Substitutions in a minibinder against an NTF2 fold protein

The binder covers a run of β-strands on the target, together with nearby loops and the end of a helix. The target is an NTF2 fold domain-containing protein from Anaerolineaceae, and the sequence may be just one domain of it.

Target sequence: MEKHIYDQICSQIHKKYPAVKNSKPEIKAQPNGDYLLIFGASQKTANGHSLSTILRVTADENGKIKKVSSSR

Starting binder, 93 residues: QALEGLFSEEALYNILSMHIGMGMMENPKDAKFFKNDKVSDRALVRRALELVEKYQGKELAEILKGYSTRLLARIIRRYLARIKKDEEEAANQ

Co-folded model of the target and the binder:
């Protein structure tokens, strides 16, 4: 994936989904030329519990976001 | 009330924005719903919590129901205003 496309996707996702603003995604190439970016997020409670979420983003090679979903 | 203080306002913002954002991307009816200025605070919060339940489960949605409608609606509207501002800035470039 081109660096400027990666930066463009991350910028869009960090703005729309503040929970993952500090997340560097794992990237998986898809057979159709798309990319799957997997962002993690964690929120902590006052009593020590944590909530973990996964944001799965499908984007094309031009950086257009095609799909966003949570978990597997 | 027993849930008071479990999540900070920043944590509530991150949780609610995540699930609203996913819902809006996945479902055009939700995109239209959350962009509708005439939606009441109660309806707004109800739909947001339905999305939390859909993506994370009933337990988290029940925890969030322990917060006041006024607080949750204010947080949700802050997120929606931020998205609108970001879209307007993108259109001006």
């Amino acid at each position: 994936m081109e660096k400027h496309i990666y930066d463009q996707i991350c910028s869009q996702i960090h703005k729309k989904y503040p929970a993952v603003k500090n997340s560097k995604p794992e990237i998986k190439a898809q057979p159709n030329g798309d990319y799957l970016l997997i962002f993690g997020a964690s929120q902590k409670t006052a009593n020590g519990h944590s909530l973990s979420t996964i944001l799965r983003v499908t984007a094309d090679e031009n950086g257009k976001i095609k799909k966003v979903s949570s978990s597997r | 009330q027993a849930l008071e203080g479990l999540f900070s306002e920043e944590a509530l913002y991150n949780i609610l924005s995540m699930h609203i954002g996913m819902g809006m991307m996945e479902n055009p009816k939700d995109a239209k719903f959350f962009k509708n200025d005439k939606v009441s605070d109660r309806a707004l919060v109800r739909r947001a919590l339905e999305l939390v339940e859909k993506y994370q489960g009933k337990e988290l949605a029940e925890i969030l129901k322990g917060y006041s409608t006024r607080l949750l609606a204010r947080i949700i509207r802050r997120y929606l205003a931020r998205i609108k501002k970001d879209e307007e800035e993108a259109a001006n470039q």

Nothing here is measured in a laboratory: the structures are predicted, and each effect is judged from the modelled interface. Every variant is compared with the parent sequence, the best design up to that point. Substitutions are always in the binder.

Met25Gln changes a helix 1 residue that rests against target Val68. Computed binding goes up, and the substitution is kept. Gln25 retains that contact and adds a hydrogen bond to target Lys16, so an amide probably suits this partly polar site.

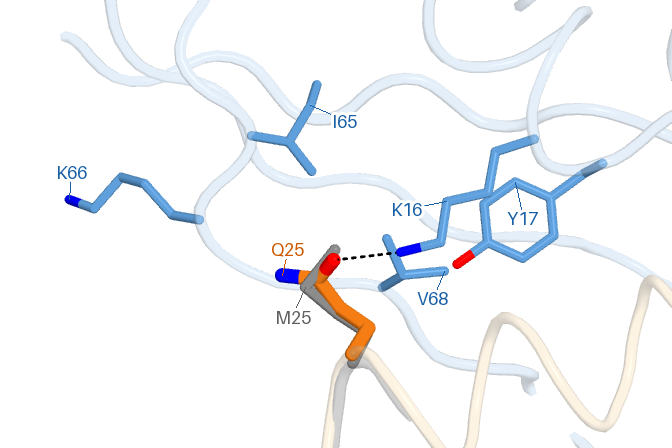
Met25Gln near target Lys16 and Val68, with the old side chain gray, the new one orange and target residues blue. These views use one predicted model apiece and draw its polar contacts as dashes; a bond that most other predictions lack is treated as absent in the text.

Gln56Met alters a helix 3 residue that grazes target Leu51, Ser52 and Thr53. Predicted binding is essentially unchanged, and the parent stands. Methionine lies against target Leu51 and Arg72, without evident benefit.

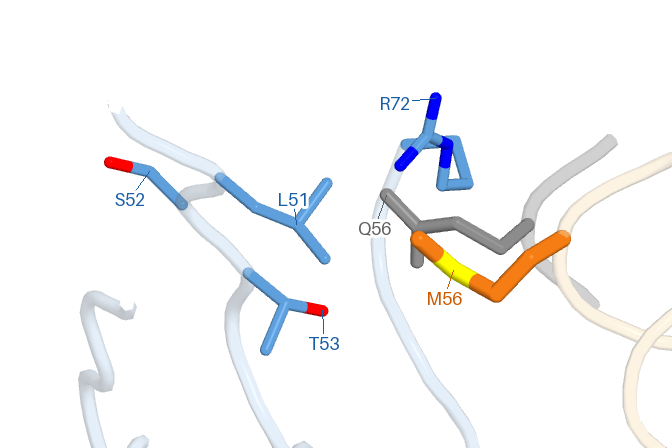
Gln56Met with target Leu51, Ser52, Thr53 and Arg72.

Asp86Lys reverses a charge in helix 5, at the fringe of target Lys15. The result is a large predicted loss, and the model cannot place the binder reliably. Repulsion from target Lys15 and Lys16 is a plausible cause.

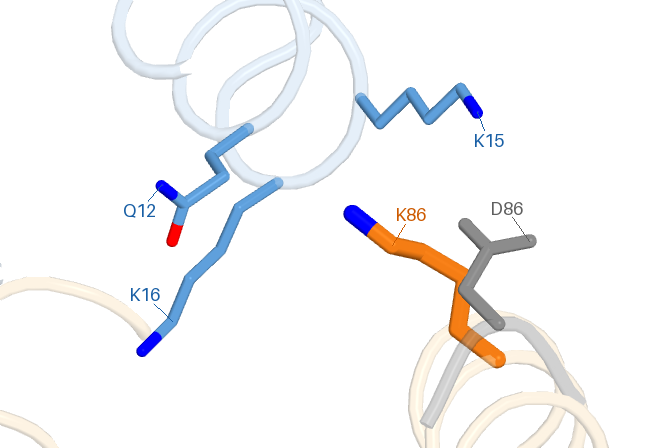
Asp86Lys with target Gln12, Lys15 and Lys16.

Tyr55Asn replaces a helix 3 ring that only brushes target Ser70. This variant is more likely to bind, by the model, and becomes the parent. Asn55 itself makes little contact, but binder Met22 and Glu26 gain contacts around target Val68. Removing bulk may let helix 1 settle against that strand.

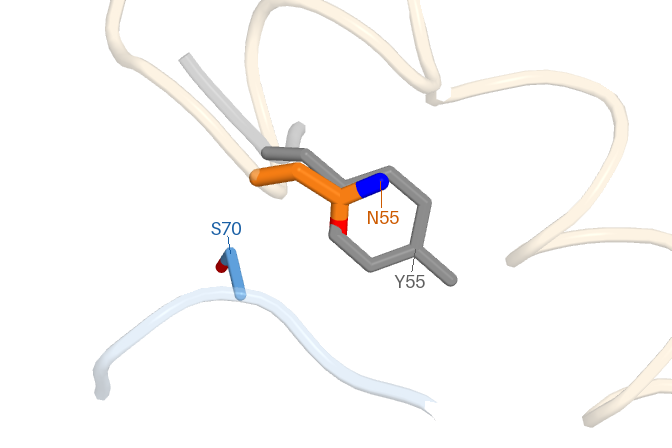
Tyr55Asn beside target Ser70.

Glu26Asn shortens a helix 1 residue that lies against target Lys67 and Val68 and hydrogen-bonds to the Val68 backbone. It brings a predicted gain and is carried forward. Asn26 keeps only the hydrogen bond, while binder Gln25 gains one to the backbone of target Ile65. The shorter amide may fit the strand edge better.

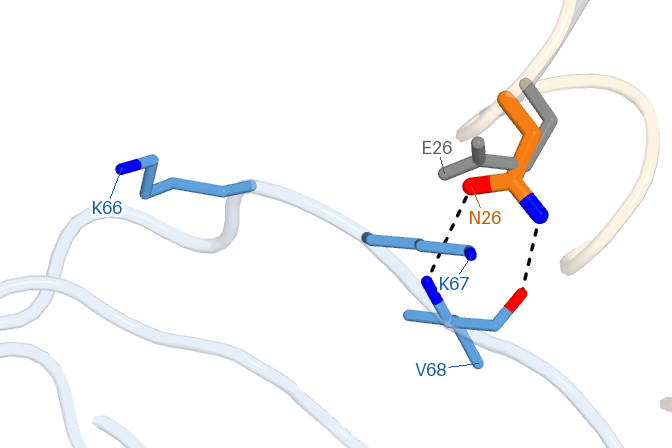
Glu26Asn with target Lys66, Lys67 and Val68.

Gln56Ile puts a branched side chain where glutamine skims target Leu51, Ser52 and Thr53. The change is computed to be unfavorable and is dropped. Ile56 hardly reaches target Ser70 and Arg72, so it may offer too little packing in this setting to replace a polar residue.

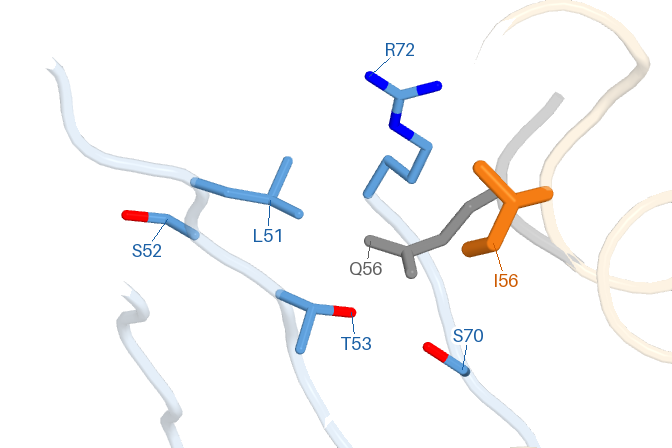
Gln56Ile with target Leu51, Thr53, Ser70 and Arg72.

Ile15Ser removes a helix 1 side chain that sits on target Gln43 and Leu51. Computed binding goes down, and the parent remains. Ser15 has no stable contact, binder Leu60 loses target Leu51, and binder Asn14 no longer packs against target Gln43. Isoleucine appears to hold a small hydrophobic cluster together.

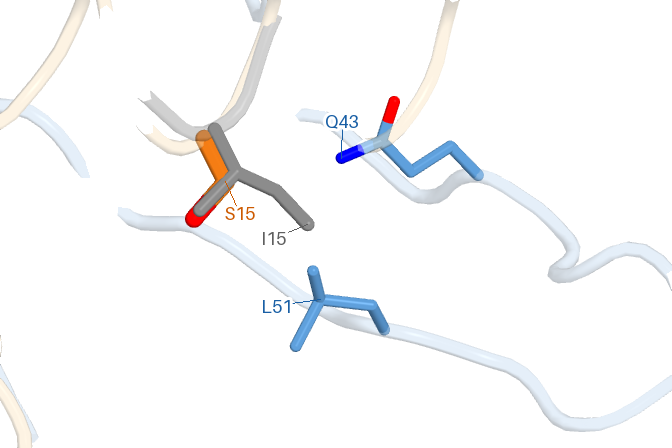
Ile15Ser with target Gln43 and Leu51.

Gly21Ala and Gln56Ile are tested together. Gly21, in helix 1, makes a backbone hydrogen bond to target Tyr17, and Gln56 lightly touches the strand around target Thr53. Computed binding holds level, and neither is retained. Ala21 adds packing on Tyr17, and Ile56 forms a backbone hydrogen bond with target Arg72. Since Gln56Ile alone is a predicted loss on this parent, alanine seems to compensate.

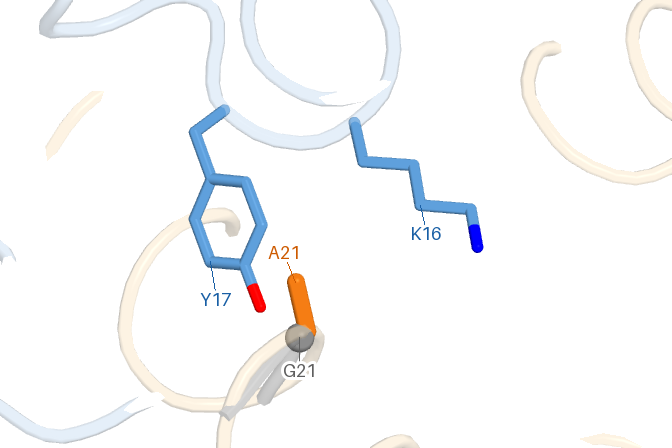
Gly21Ala with target Lys16 and Tyr17.

Asn55Tyr is paired with Arg78Glu. In the parent, Asn55 has a backbone hydrogen bond to target Ser70, and Arg78 in helix 5 has no lasting contact. The pair is a predicted loss and is discarded. The bond survives and Glu78 stays off the target, so the contacts give no explanation. The result fits the earlier preference for asparagine, although either change could be responsible.

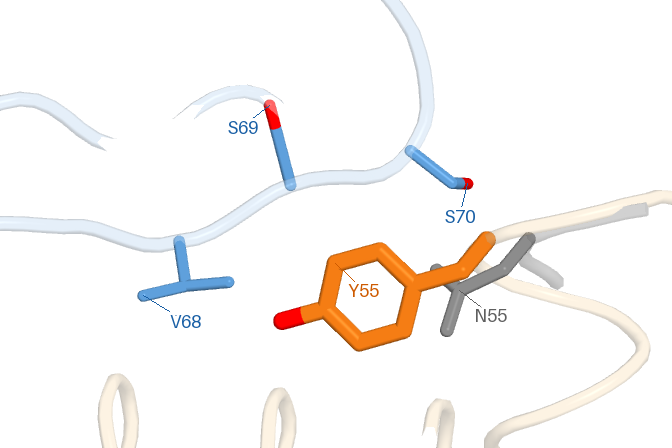
Asn55Tyr with target Val68, Ser69 and Ser70.

Leu6Ala trims a loop residue that leans on target Thr45 and pairs, backbone to backbone, with target Ala46. The effect is computed to be neutral, and leucine stays. Ala6 loses the packing but keeps the hydrogen bond, suggesting that the main chain matters more here.

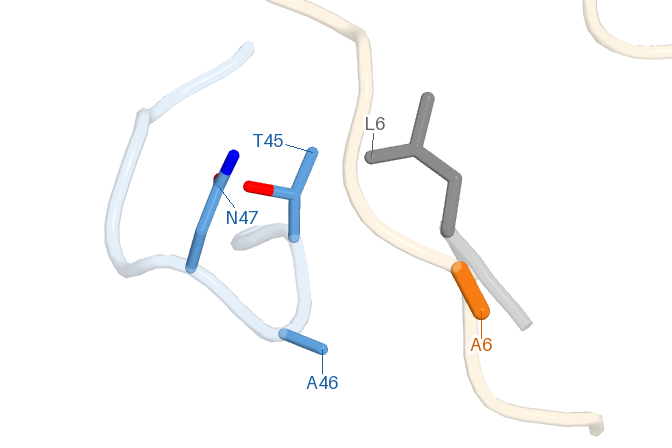
Leu6Ala with target Thr45, Ala46 and Asn47.

Tyr13Asp replaces a helix 1 ring that packs against target Pro18. This variant is less likely to bind, by the model, and is set aside. Asp13 scarcely meets the proline, and binder Ile15 loses target Leu51. Aromatic rings stack well on proline, which a short, charged side chain probably cannot match.

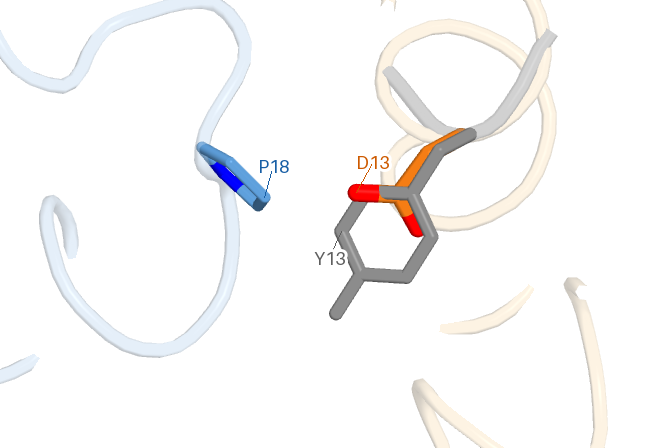
Tyr13Asp beside target Pro18.

Gly21Ala, Arg46Glu and Lys65Arg form the next variant. Gly21 bonds to target Tyr17 through its backbone, while binder Arg46 in helix 3 and Lys65 in helix 4 have no persistent contact. Computed binding goes up, and all three enter the parent sequence. Ala21 keeps the bond and packs on Tyr17, as binder Met18 and Met22 now do. Alanine also stabilizes helices, making it a plausible contributor, but the two substitutions away from the interface cannot be excluded.

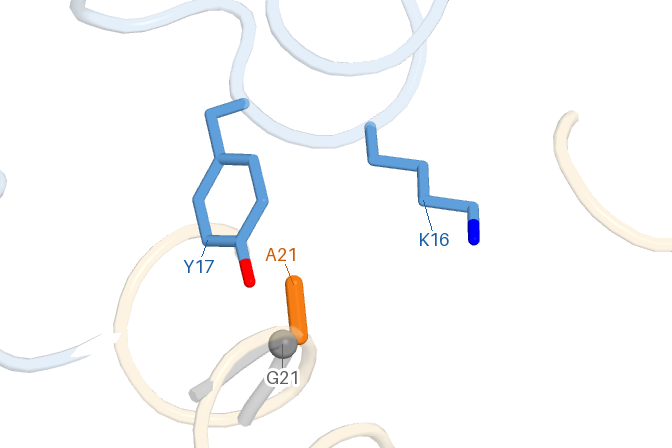
Gly21Ala with target Lys16 and Tyr17.

Ala2Pro and Leu60Ile change a loop residue with no regular contact and a helix 4 residue that rests on target Leu51. Together they are computed to be unfavorable, and the parent is kept. Pro2 stays clear of the target and Ile60 still meets Leu51, but binder Asn55 loses its bond to target Ser70. The two effects cannot be separated.

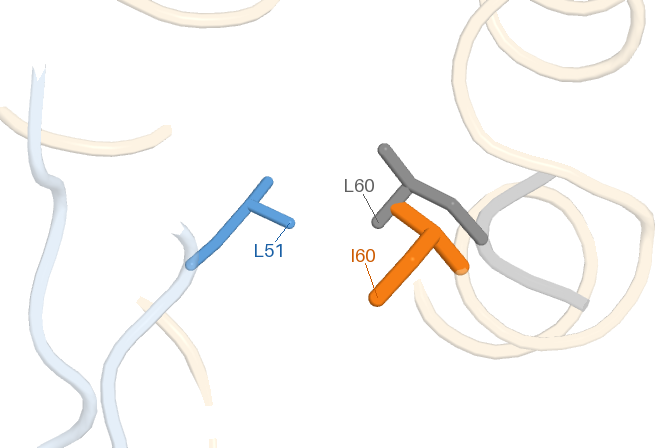
Leu60Ile beside target Leu51.

Met18Tyr is combined with Asn55Tyr. Met18, in helix 1, lies across target Tyr17, Thr53 and Leu55, and binder Asn55 bonds to target Ser70. Computed binding falls sharply, and both are dropped. Tyr18 gives up Thr53 and hydrogen-bonds to Ser70, while binder Tyr55 loses its bond there and binder Phe7 leaves target Leu51. Two added rings may crowd the interface.

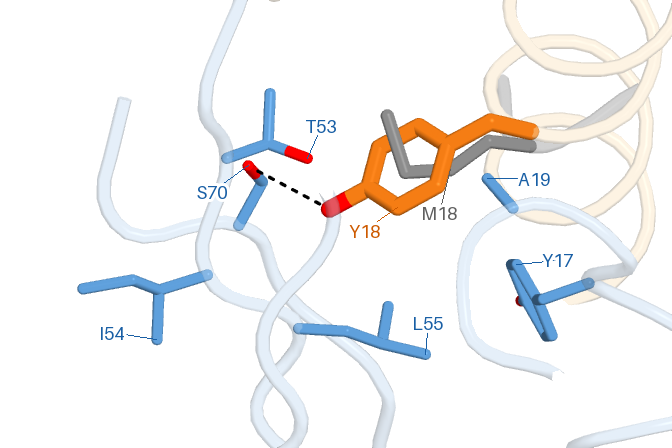
Met18Tyr with target Tyr17, Thr53, Leu55 and Ser70.

Tyr13Asp, Ile15Gln and Asp86Ala change the residues touching, respectively, target Pro18, target Gln43 and Leu51, and, faintly, target Lys15. The predicted loss is large, and none is kept. Asp13 and Ala86 have no stable contacts, Gln15 retains only Leu51, and binder Leu60 loses that residue. Tyr13Asp is already computed to be unfavorable alone, and a weakened hydrophobic cluster may add to the cost.

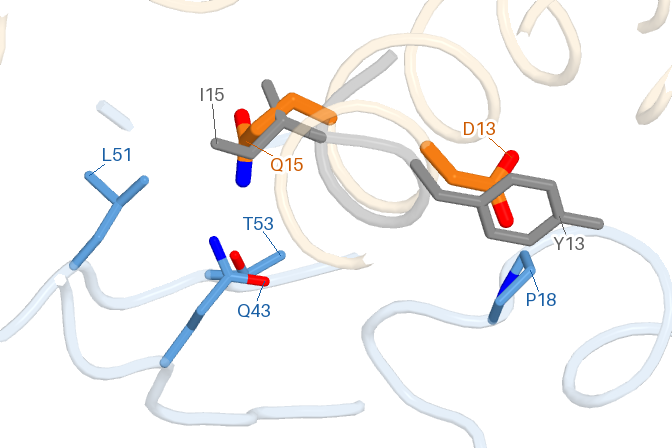
Ile15Gln and Tyr13Asp with target Pro18, Gln43, Leu51 and Thr53.

Gln56Ile is next joined with Leu60Ile. Gln56 grazes target Leu51 and Thr53, and Leu60 sits on Leu51. The variant is more likely to bind, by the model, and becomes the parent. Ile56 packs against target Thr53, Ser71 and Arg72, and Ile60 against Leu51 and Arg72. Binder His19 gains a hydrogen bond to target Ser70, although binder Met18 and Met22 shed some packing. Neither substitution features in an earlier predicted gain, so they may work jointly or depend on the updated parent.

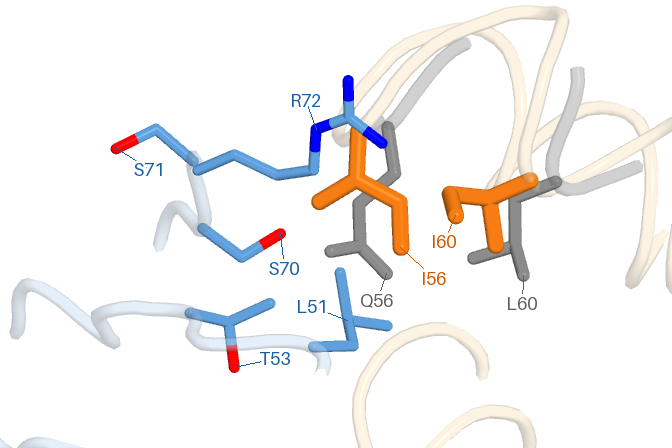
Gln56Ile and Leu60Ile with target Leu51, Thr53, Ser71 and Arg72.

Arg82Gln alters a helix 5 residue that hydrogen-bonds to the backbone of target Lys15. Predicted binding stays about the same, and arginine is retained. Gln82 loses the bond while binder Ile83 gains contact with target Lys16, so the bond seems dispensable.

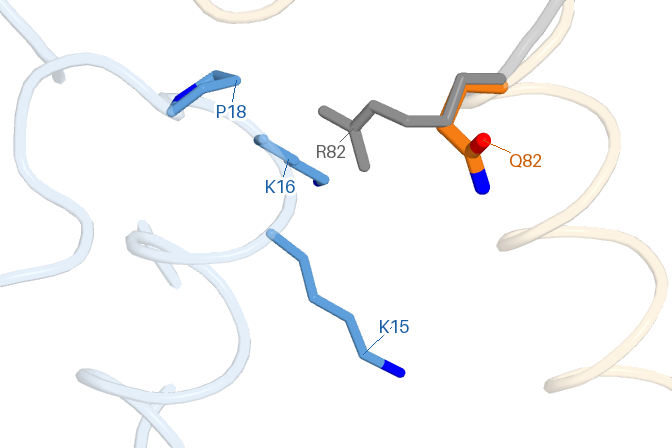
Arg82Gln with target Lys15, Lys16 and Pro18.

Leu6Ala, His19Asn and Gln25Glu are made together. Leu6 pairs with the backbone of target Ala46, His19 bonds to target Ser70, and Gln25 packs on target Ile65 and Val68 while bonding to the Ile65 backbone. Computed binding drops steeply, and the parent stands. Ala6 keeps its bond, but Asn19 loses contact, and Glu25 trades its backbone bond for a salt bridge with target Lys16. Leu6Ala is neutral on an earlier parent, so the other two are likelier causes. Unlike glutamine, glutamate cannot donate a side-chain hydrogen bond to a backbone carbonyl.

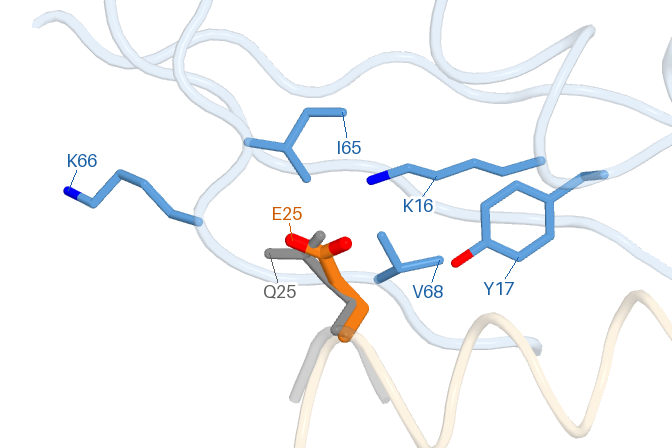
Gln25Glu with target Lys16, Ile65 and Val68.

The best design carries Gly21Ala, Met25Gln, Glu26Asn, Arg46Glu, Tyr55Asn, Gln56Ile, Leu60Ile and Lys65Arg. It is far more likely to bind than the starting design, by the model, and its interface is predicted with confidence.

Final binder: QALEGLFSEEALYNILSMHIAMGMQNNPKDAKFFKNDKVSDRALVERALELVEKNIGKEIAEILRGYSTRLLARIIRRYLARIKKDEEEAANQ

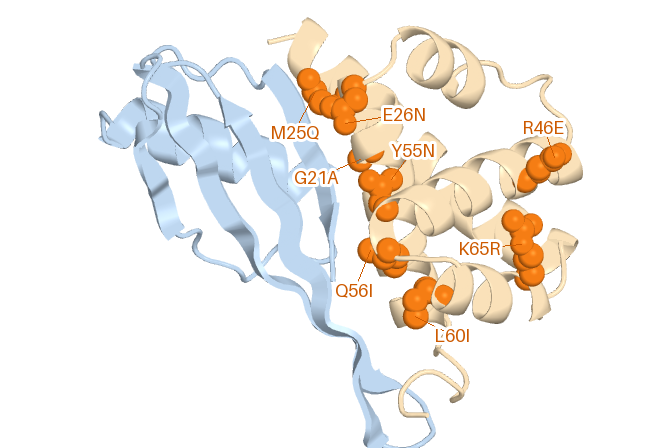
The final complex, with the target pale blue, the binder pale orange and side chains that differ from the start as orange spheres.

The predictions favor a binder whose helix 1 carries most of the interface: an aromatic ring at position 13 on target Pro18, a hydrophobic side chain at 15 on target Leu51, and neutral amides at 25 and 26 for the backbone of target Ile65 and Val68. With less direct support, they favor methionine at 18 and alanine at 21 against target Tyr17, and histidine at 19 toward target Ser70. Elsewhere in the binder, asparagine is preferred to tyrosine at 55, and isoleucines at 56 and 60 are favored as a pair beside target Arg72, while the side chains at 6 and 82 appear replaceable. The predictions argue against small polar residues at 13 or 15, added rings at both 18 and 55, the combination of Asn19 and Glu25, and lysine at 86 near the target's own lysines.